# Mutating an antibody Fv against the exodeoxyribonuclease 7 small subunit

The target was the small subunit of exodeoxyribonuclease 7 from Alphaproteobacteria, an enzyme that degrades single-stranded DNA. The site comprised a largely helical surface and an adjoining loop. All structures and binding outcomes reported here came from computation, not from measurement.

Target sequence: MADDIAALSFEDALAELETIVRGLEGGKQKLEEAITCYERGATLRRHCEAKLAEAEARVQAIVERADGSLALKAMD

Starting Fv: VH: EVQLQESGPGLVKPSQSLSLTCTVTGYSITSGSDWNWLRQLPGNKLEWMGYIKDYGYTLYNPSLKRRISITRDTSKNQFFLQLNSVTTEDTATYYCARIGEDNLYGMDYWGQGTSVTVSS VL: DIQMTQTTSSLSASLGDRVTISCRASQDVFSFLNWYQQKPDGTVKLLIYYADDLESGVPSRFSGSGSGTDYSLTISNLDQDDIATYFCQQGLRIPYTFGGGTKLEIK

Binder residues are marked VH or VL and numbered sequentially along each chain, without an antibody numbering scheme. Unmarked residues belong to the target.

In the starting model, CDR-H3 lay against E18, T19 and R22, while VL F30, F32 and L92 covered a patch including I20 and T36. VL R93 formed salt bridges with D4 and E16, and CDR-L2 reached the loop around Q29. Each candidate was built on and compared with the working design, the best sequence up to that point.

## VH Y105P + VL I94P

The VH Y105P + VL I94P variant was evaluated, and the predicted verdict was strongly beneficial. In CDR-H3, the tyrosine had packed against E18, T19 and R22, whereas VH P105 made no lasting contact. In CDR-L3, VL P94 settled against A15, which the isoleucine had only grazed. VL L92 gained a backbone hydrogen bond to T19 but left I20, and VL Q27 lost its hydrogen bond to D4.

Proline restricts the backbone, so the gain may have reflected better-shaped loops, although neither mutation was isolated. Both entered the working design.

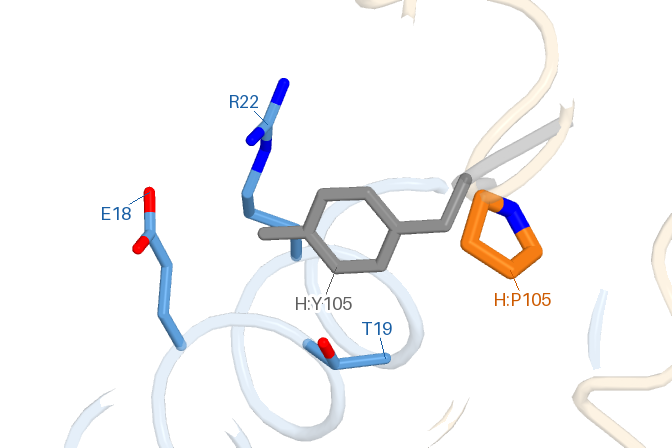
VH Y105P is shown beside E18, T19 and R22, with the old side chain in gray, the new one in orange and target residues in blue. Only one of the repeated predictions is pictured each time, with dashes for its possible hydrogen bonds; a bond that most other predictions lack is treated as absent in the text.

## VL Y50L + VL G91L

VL Y50L + VL G91L was likely a wash. The CDR-L2 tyrosine had packed on Q29 and hydrogen-bonded to it, while leucine only brushed K28. In CDR-L3, VL L91 remained as marginal to T19 as the glycine had been. The Q29 contact therefore appeared dispensable. Neither mutation was kept.

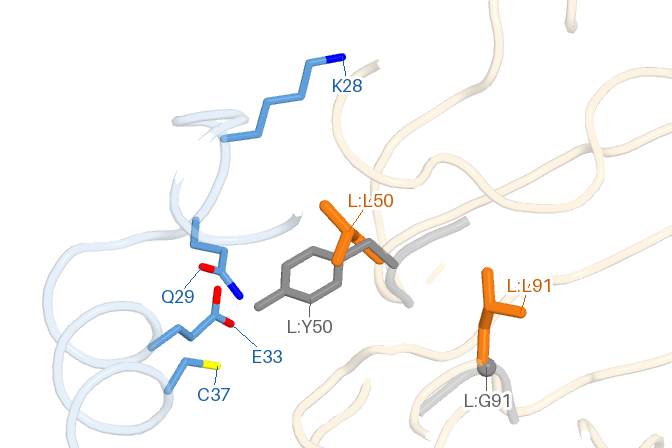
VL Y50L and VL G91L are shown with K28, Q29, E33 and C37.

## VL L92I + VL P94A

The sequence containing VL L92I + VL P94A was predicted to bind more loosely. VL I92 packed on E16 and I20 but lacked the backbone hydrogen bond to T19, and VL A94 lost the proline's contact with A15. VL R93 also stopped packing on E16. New contacts from VH L104 to T19 and VL S31 to E33 did not compensate. Branching near the backbone or removing the proline may have reshaped CDR-L3, and the pair was discarded.

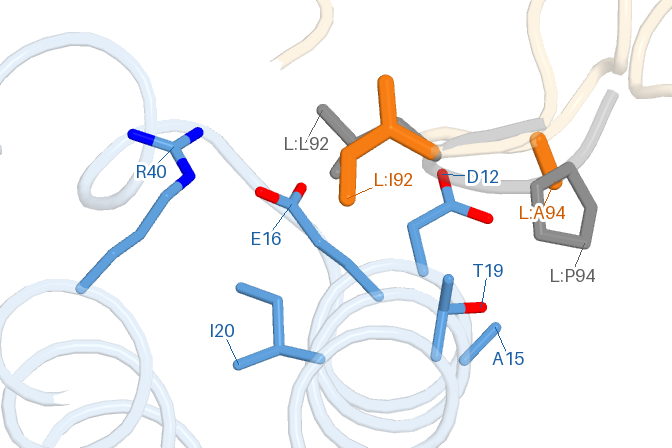
VL L92I and VL P94A are shown with D12, A15, E16, T19, I20 and R40.

## VL F30Q + VL L92Y

The modelled outcome of VL F30Q + VL L92Y for target engagement was a large loss. No reliable complex emerged, so the new contacts were unknown. The CDR-L1 phenylalanine had rested on T36 and R40, and the leucine had contacted E16 and T19. Lost aromatic packing or crowding by the tyrosine could have been responsible. Both original residues stayed.

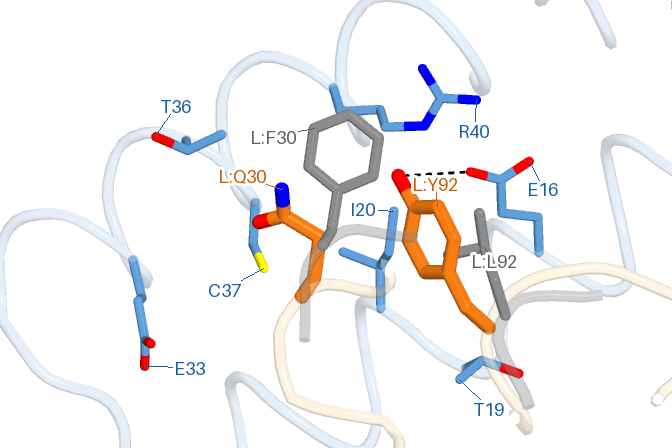
VL L92Y and VL F30Q are shown with E16, T19, I20, E33, T36, C37 and R40.

## VH E101R + VL Y50E

On evaluation, VH E101R + VL Y50E was predicted to be inconsequential. The CDR-H3 glutamate had scarcely reached R22, and arginine placed a like charge near it, while a similar close approach between VH K53 and R22 disappeared. VL E50 kept a hydrogen bond to Q29 without the ring's packing. The electrostatic changes may have offset each other. The working design was unchanged.

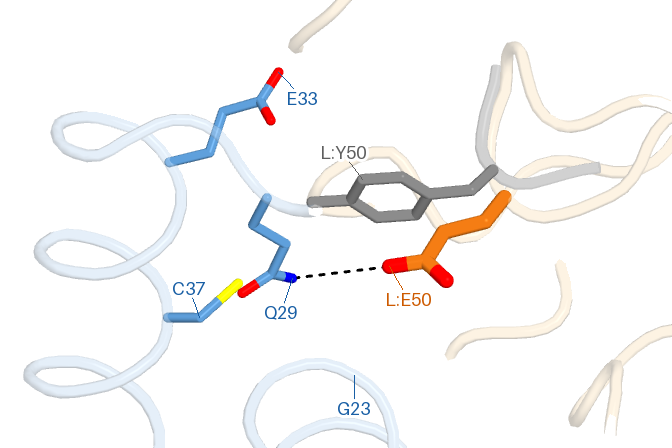
VL Y50E is shown with G23, Q29, E33 and C37.

## VH L104F + VL Y50N

VH L104F + VL Y50N probably made no difference to binding. In CDR-H3, phenylalanine extended the leucine's packing on R22 to T19, while VL N50 lost hold of Q29. Either the changes cancelled or both mattered little, and neither was adopted.

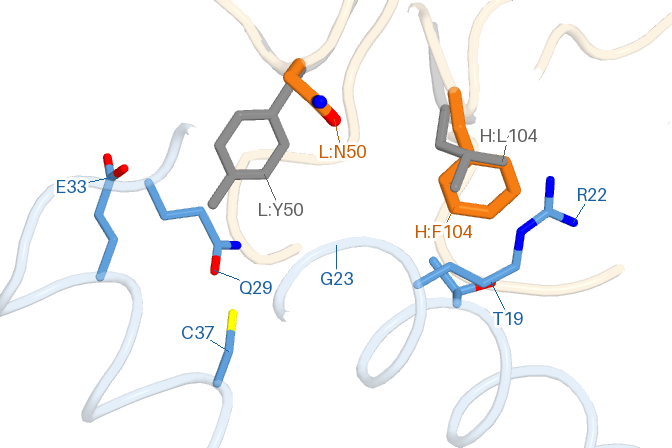
VH L104F and VL Y50N are shown with T19, R22, G23, Q29, E33 and C37.

## VL L92I + VL R93N

The candidate carrying VL L92I + VL R93N was predicted to bind far more loosely. Isoleucine again gained I20 and lost the backbone bond to T19. The arginine had packed on L8 and E16 and formed a salt bridge with E16, whereas the short, neutral asparagine offered only a hydrogen bond to E16. VL Q27 regained its bond to D4.

The loss exceeded that of the earlier VL L92I pair, suggesting that the arginine was valuable despite its proximity to the like-charged R40. The candidate was rejected.

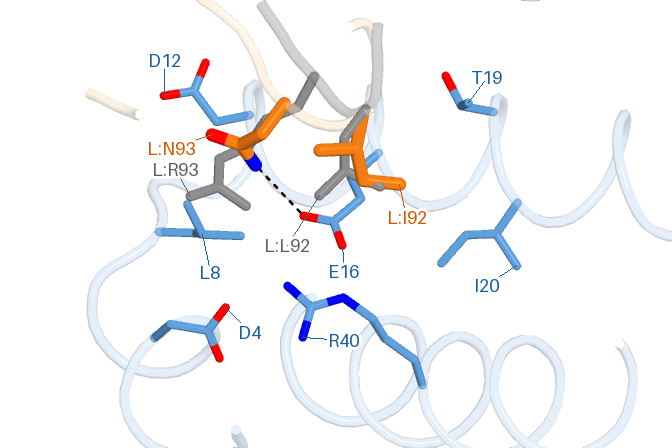
VL R93N and VL L92I are shown with D4, L8, D12, E16, T19, I20 and R40.

## VH L59R + VL D53L

For target engagement, the computed outcome of VH L59R + VL D53L was an improvement. In CDR-H2, the leucine had only skimmed E11 and A15. Arginine packed on E11, hydrogen-bonded to its backbone and formed a salt bridge with D12. In CDR-L2, VL L53 packed against K28, which the aspartate had hardly reached. VH L104 moved off R22.

A long cation plausibly suited the acidic helix, and leucine the hydrocarbon stem of lysine, but their contributions were not separated. Both joined the working design.

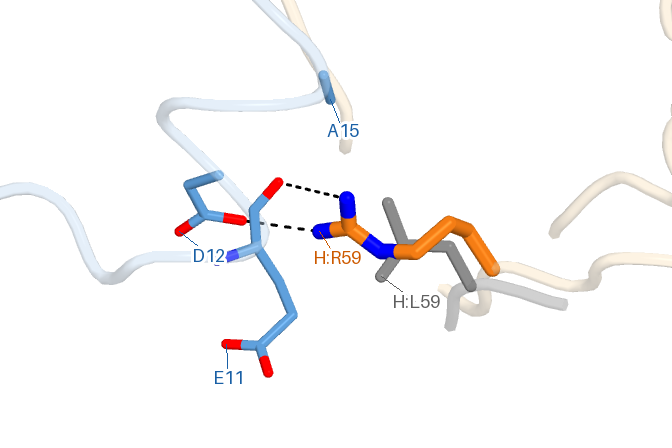
VH L59R is shown with E11, D12 and A15.

## VH D34Y + VL L92H

Assessment of VH D34Y + VL L92H returned a strongly detrimental prediction. The CDR-H1 position stayed peripheral, exchanging a faint contact with R22 for one with E18. VL H92 packed on E16 and hydrogen-bonded to it, but lacked the backbone bond to T19. That missing bond may have contributed, although the tyrosine could also have disturbed the Fv. Neither mutation was retained.

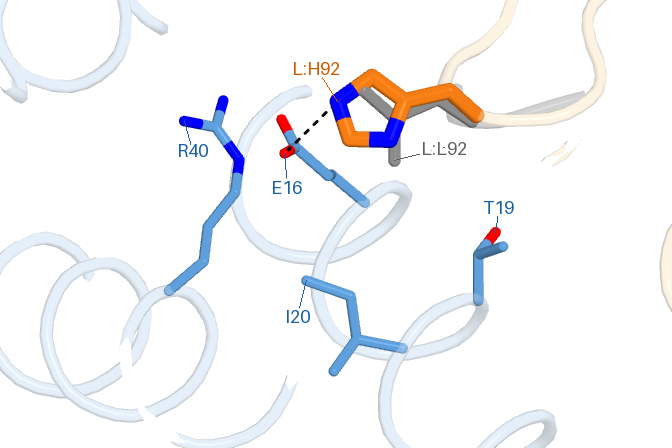
VL L92H is shown with E16, T19, I20 and R40.

## VH R59K + VL R93Y

VH R59K + VL R93Y was likely a major setback. Lysine kept the positive charge but only grazed E11 and A15, losing the arginine's bonds to E11 and D12. VL Y93 packed on L8, A15 and E16 without a salt bridge. Charge alone and bulk alone each seemed unable to reproduce arginine's contacts, though the cost could not be apportioned. Both arginines stayed.

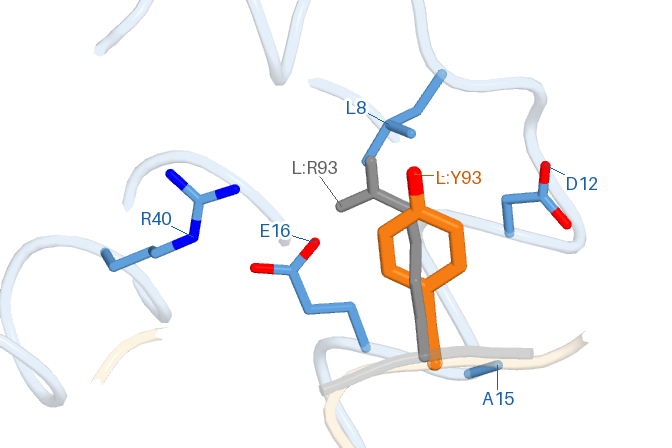
VL R93Y is shown with L8, D12, A15, E16 and R40.

## VH D34T + VL S31E

The sequence with VH D34T + VL S31E was expected to bind about as tightly as the working design. Threonine gave up the aspartate's faint contact with R22. In CDR-L1, glutamate put a like charge near E33, which the serine had just brushed. Both positions apparently lay at the tolerant rim of the interface, and the pair was not kept.

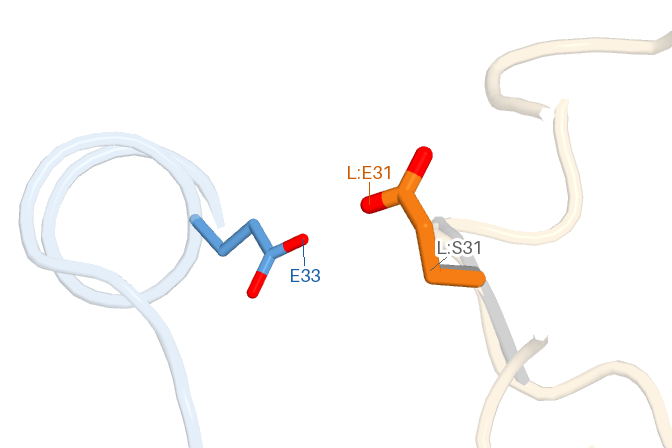
VL S31E is shown with E33.

## VL F32Q + VL R93H

The predicted effect of VL F32Q + VL R93H on engagement was a severe loss, and no dependable binding mode was found. The CDR-L1 phenylalanine had covered T19, I20 and G23, a patch where glycine leaves room for a flat ring. Glutamine lacks that ring, and histidine is shorter than arginine and usually neutral, so it was a poor prospect for bridging to E16. Either change could have explained the result, and both were dropped.

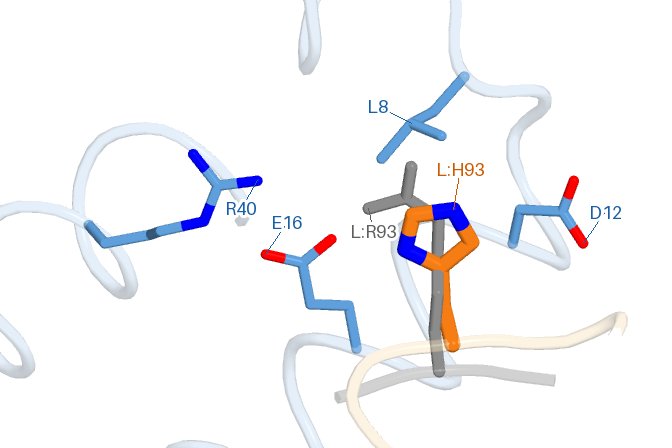
VL R93H is shown with L8, D12, E16 and R40.

## VH L104Y + VL G91Y

The VH L104Y + VL G91Y variant was assessed, with a beneficial predicted verdict. The leucine had by then been packing on G23 and K28. VH Y104 packed on G23, G26, K28 and Q29 and hydrogen-bonded to the backbone of G23, G27 and K28. VL Y91 packed on T19, which glycine had scarcely touched. VL Q27 recovered its bond to D4, while the VH K53 salt bridge to E18 and the VL Y49 hydrogen bond to K28 were lost.

The glycine-rich turn exposed backbone groups that plausibly suited a ring bearing a hydroxyl, which the earlier phenylalanine had lacked. Both mutations were carried forward.

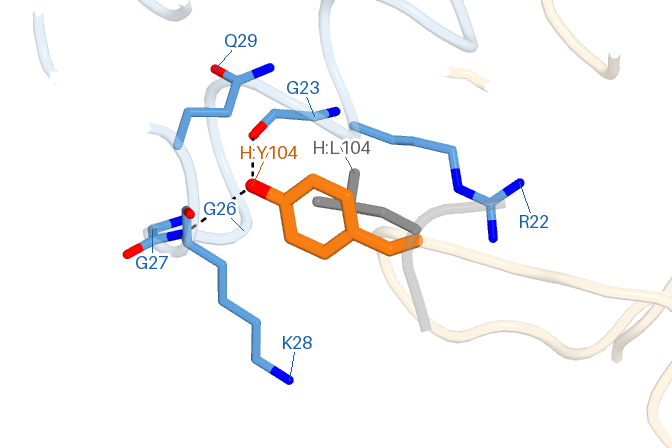
VH L104Y is shown with R22, G23, G26, G27, K28 and Q29.

## VL S31A + VL Y49L

VL S31A + VL Y49L was likely neutral. The serine and the framework tyrosine had made only glancing contacts, with E33 and K28 respectively, and neither replacement engaged the target steadily. Little appeared to be at stake, and the working design stood.

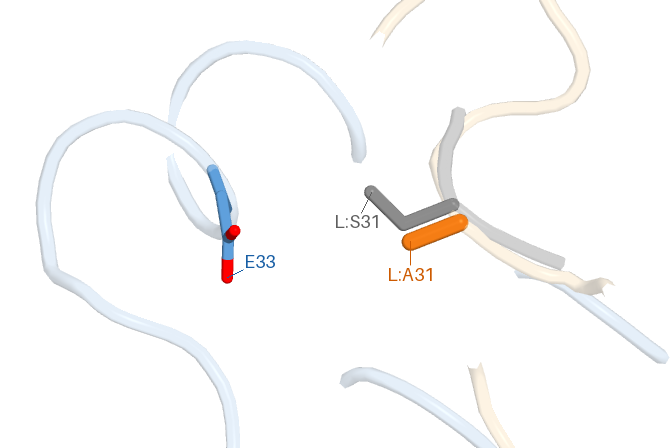
VL S31A is shown with E33.

## VL F32D + VL Y50N

The sequence containing VL F32D + VL Y50N was predicted to bind much more weakly and yielded no trustworthy complex. The phenylalanine had packed on T19, I20, G23 and C37, and the tyrosine had held Q29. Because VL Y50N had been tolerated in another pairing, the likelier cause was placing a short, charged aspartate against that largely nonpolar patch. The pair was discarded.

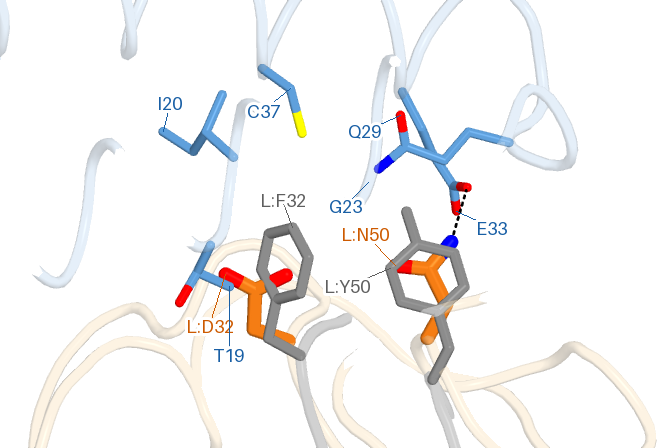
VL F32D and VL Y50N are shown with T19, I20, G23, Q29, E33 and C37.

## VH N103D + VL Y91T

The computed outcome of VH N103D + VL Y91T for engagement was essentially no change. In CDR-H3, aspartate kept the asparagine's packing on G26 but lost R22, despite its complementary charge. VL T91 only skimmed T19, VL L92 regained I20, and VL F32 left C37. This tolerance hinted that VH Y104 had supplied more of the earlier gain than VL Y91. Neither mutation was adopted.

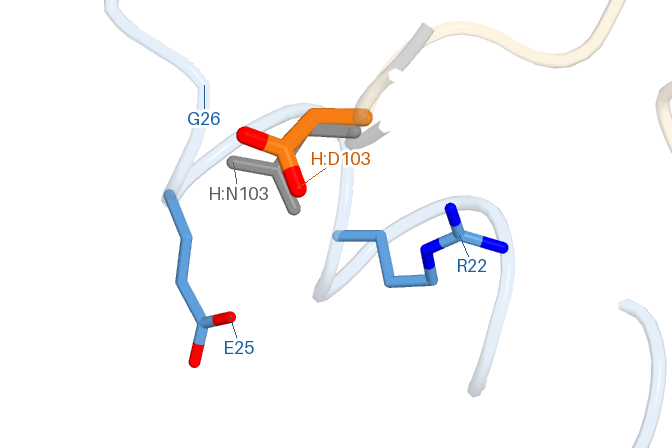
VH N103D is shown with R22, E25 and G26.

## The final design and what the predictions favored

The best design carried VH L59R + L104Y + Y105P and VL D53L + G91Y + I94P. It was predicted to bind far better than the starting Fv, with a confidently modelled interface.

Final Fv: VH: EVQLQESGPGLVKPSQSLSLTCTVTGYSITSGSDWNWLRQLPGNKLEWMGYIKDYGYTRYNPSLKRRISITRDTSKNQFFLQLNSVTTEDTATYYCARIGEDNYPGMDYWGQGTSVTVSS VL: DIQMTQTTSSLSASLGDRVTISCRASQDVFSFLNWYQQKPDGTVKLLIYYADLLESGVPSRFSGSGSGTDYSLTISNLDQDDIATYFCQQYLRPPYTFGGGTKLEIK

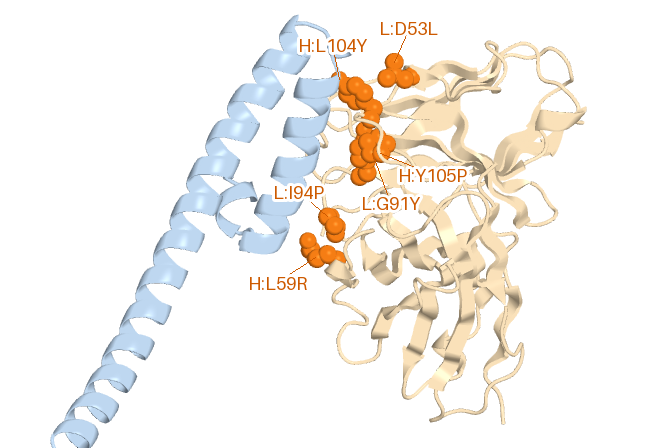
The final complex is shown with the target in pale blue, the binder in pale orange and side chains that differ from the start as orange spheres.

Since mutations were made in pairs, individual preferences remained inferences. The predictions favored arginines against the acidic helix, with VH R59 at E11 and D12 and VL R93 at E16. They favored aromatic packing by VL F32 over T19, I20 and G23, and possibly by VL F30 over T36 and R40. At the loop, they favored VH Y104 bonding to the backbone, accompanied by nonpolar VL L53 on K28. They also favored leucine at VL 92, with its backbone bond to T19, and the prolines at VH 105 and VL 94.

VL 31, 49, 50 and 91 and VH 101 and 103 appeared tolerant. The predictions argued against polar or charged replacements for the CDR-L1 phenylalanines, against giving up either arginine, and against isoleucine, histidine or tyrosine at VL 92.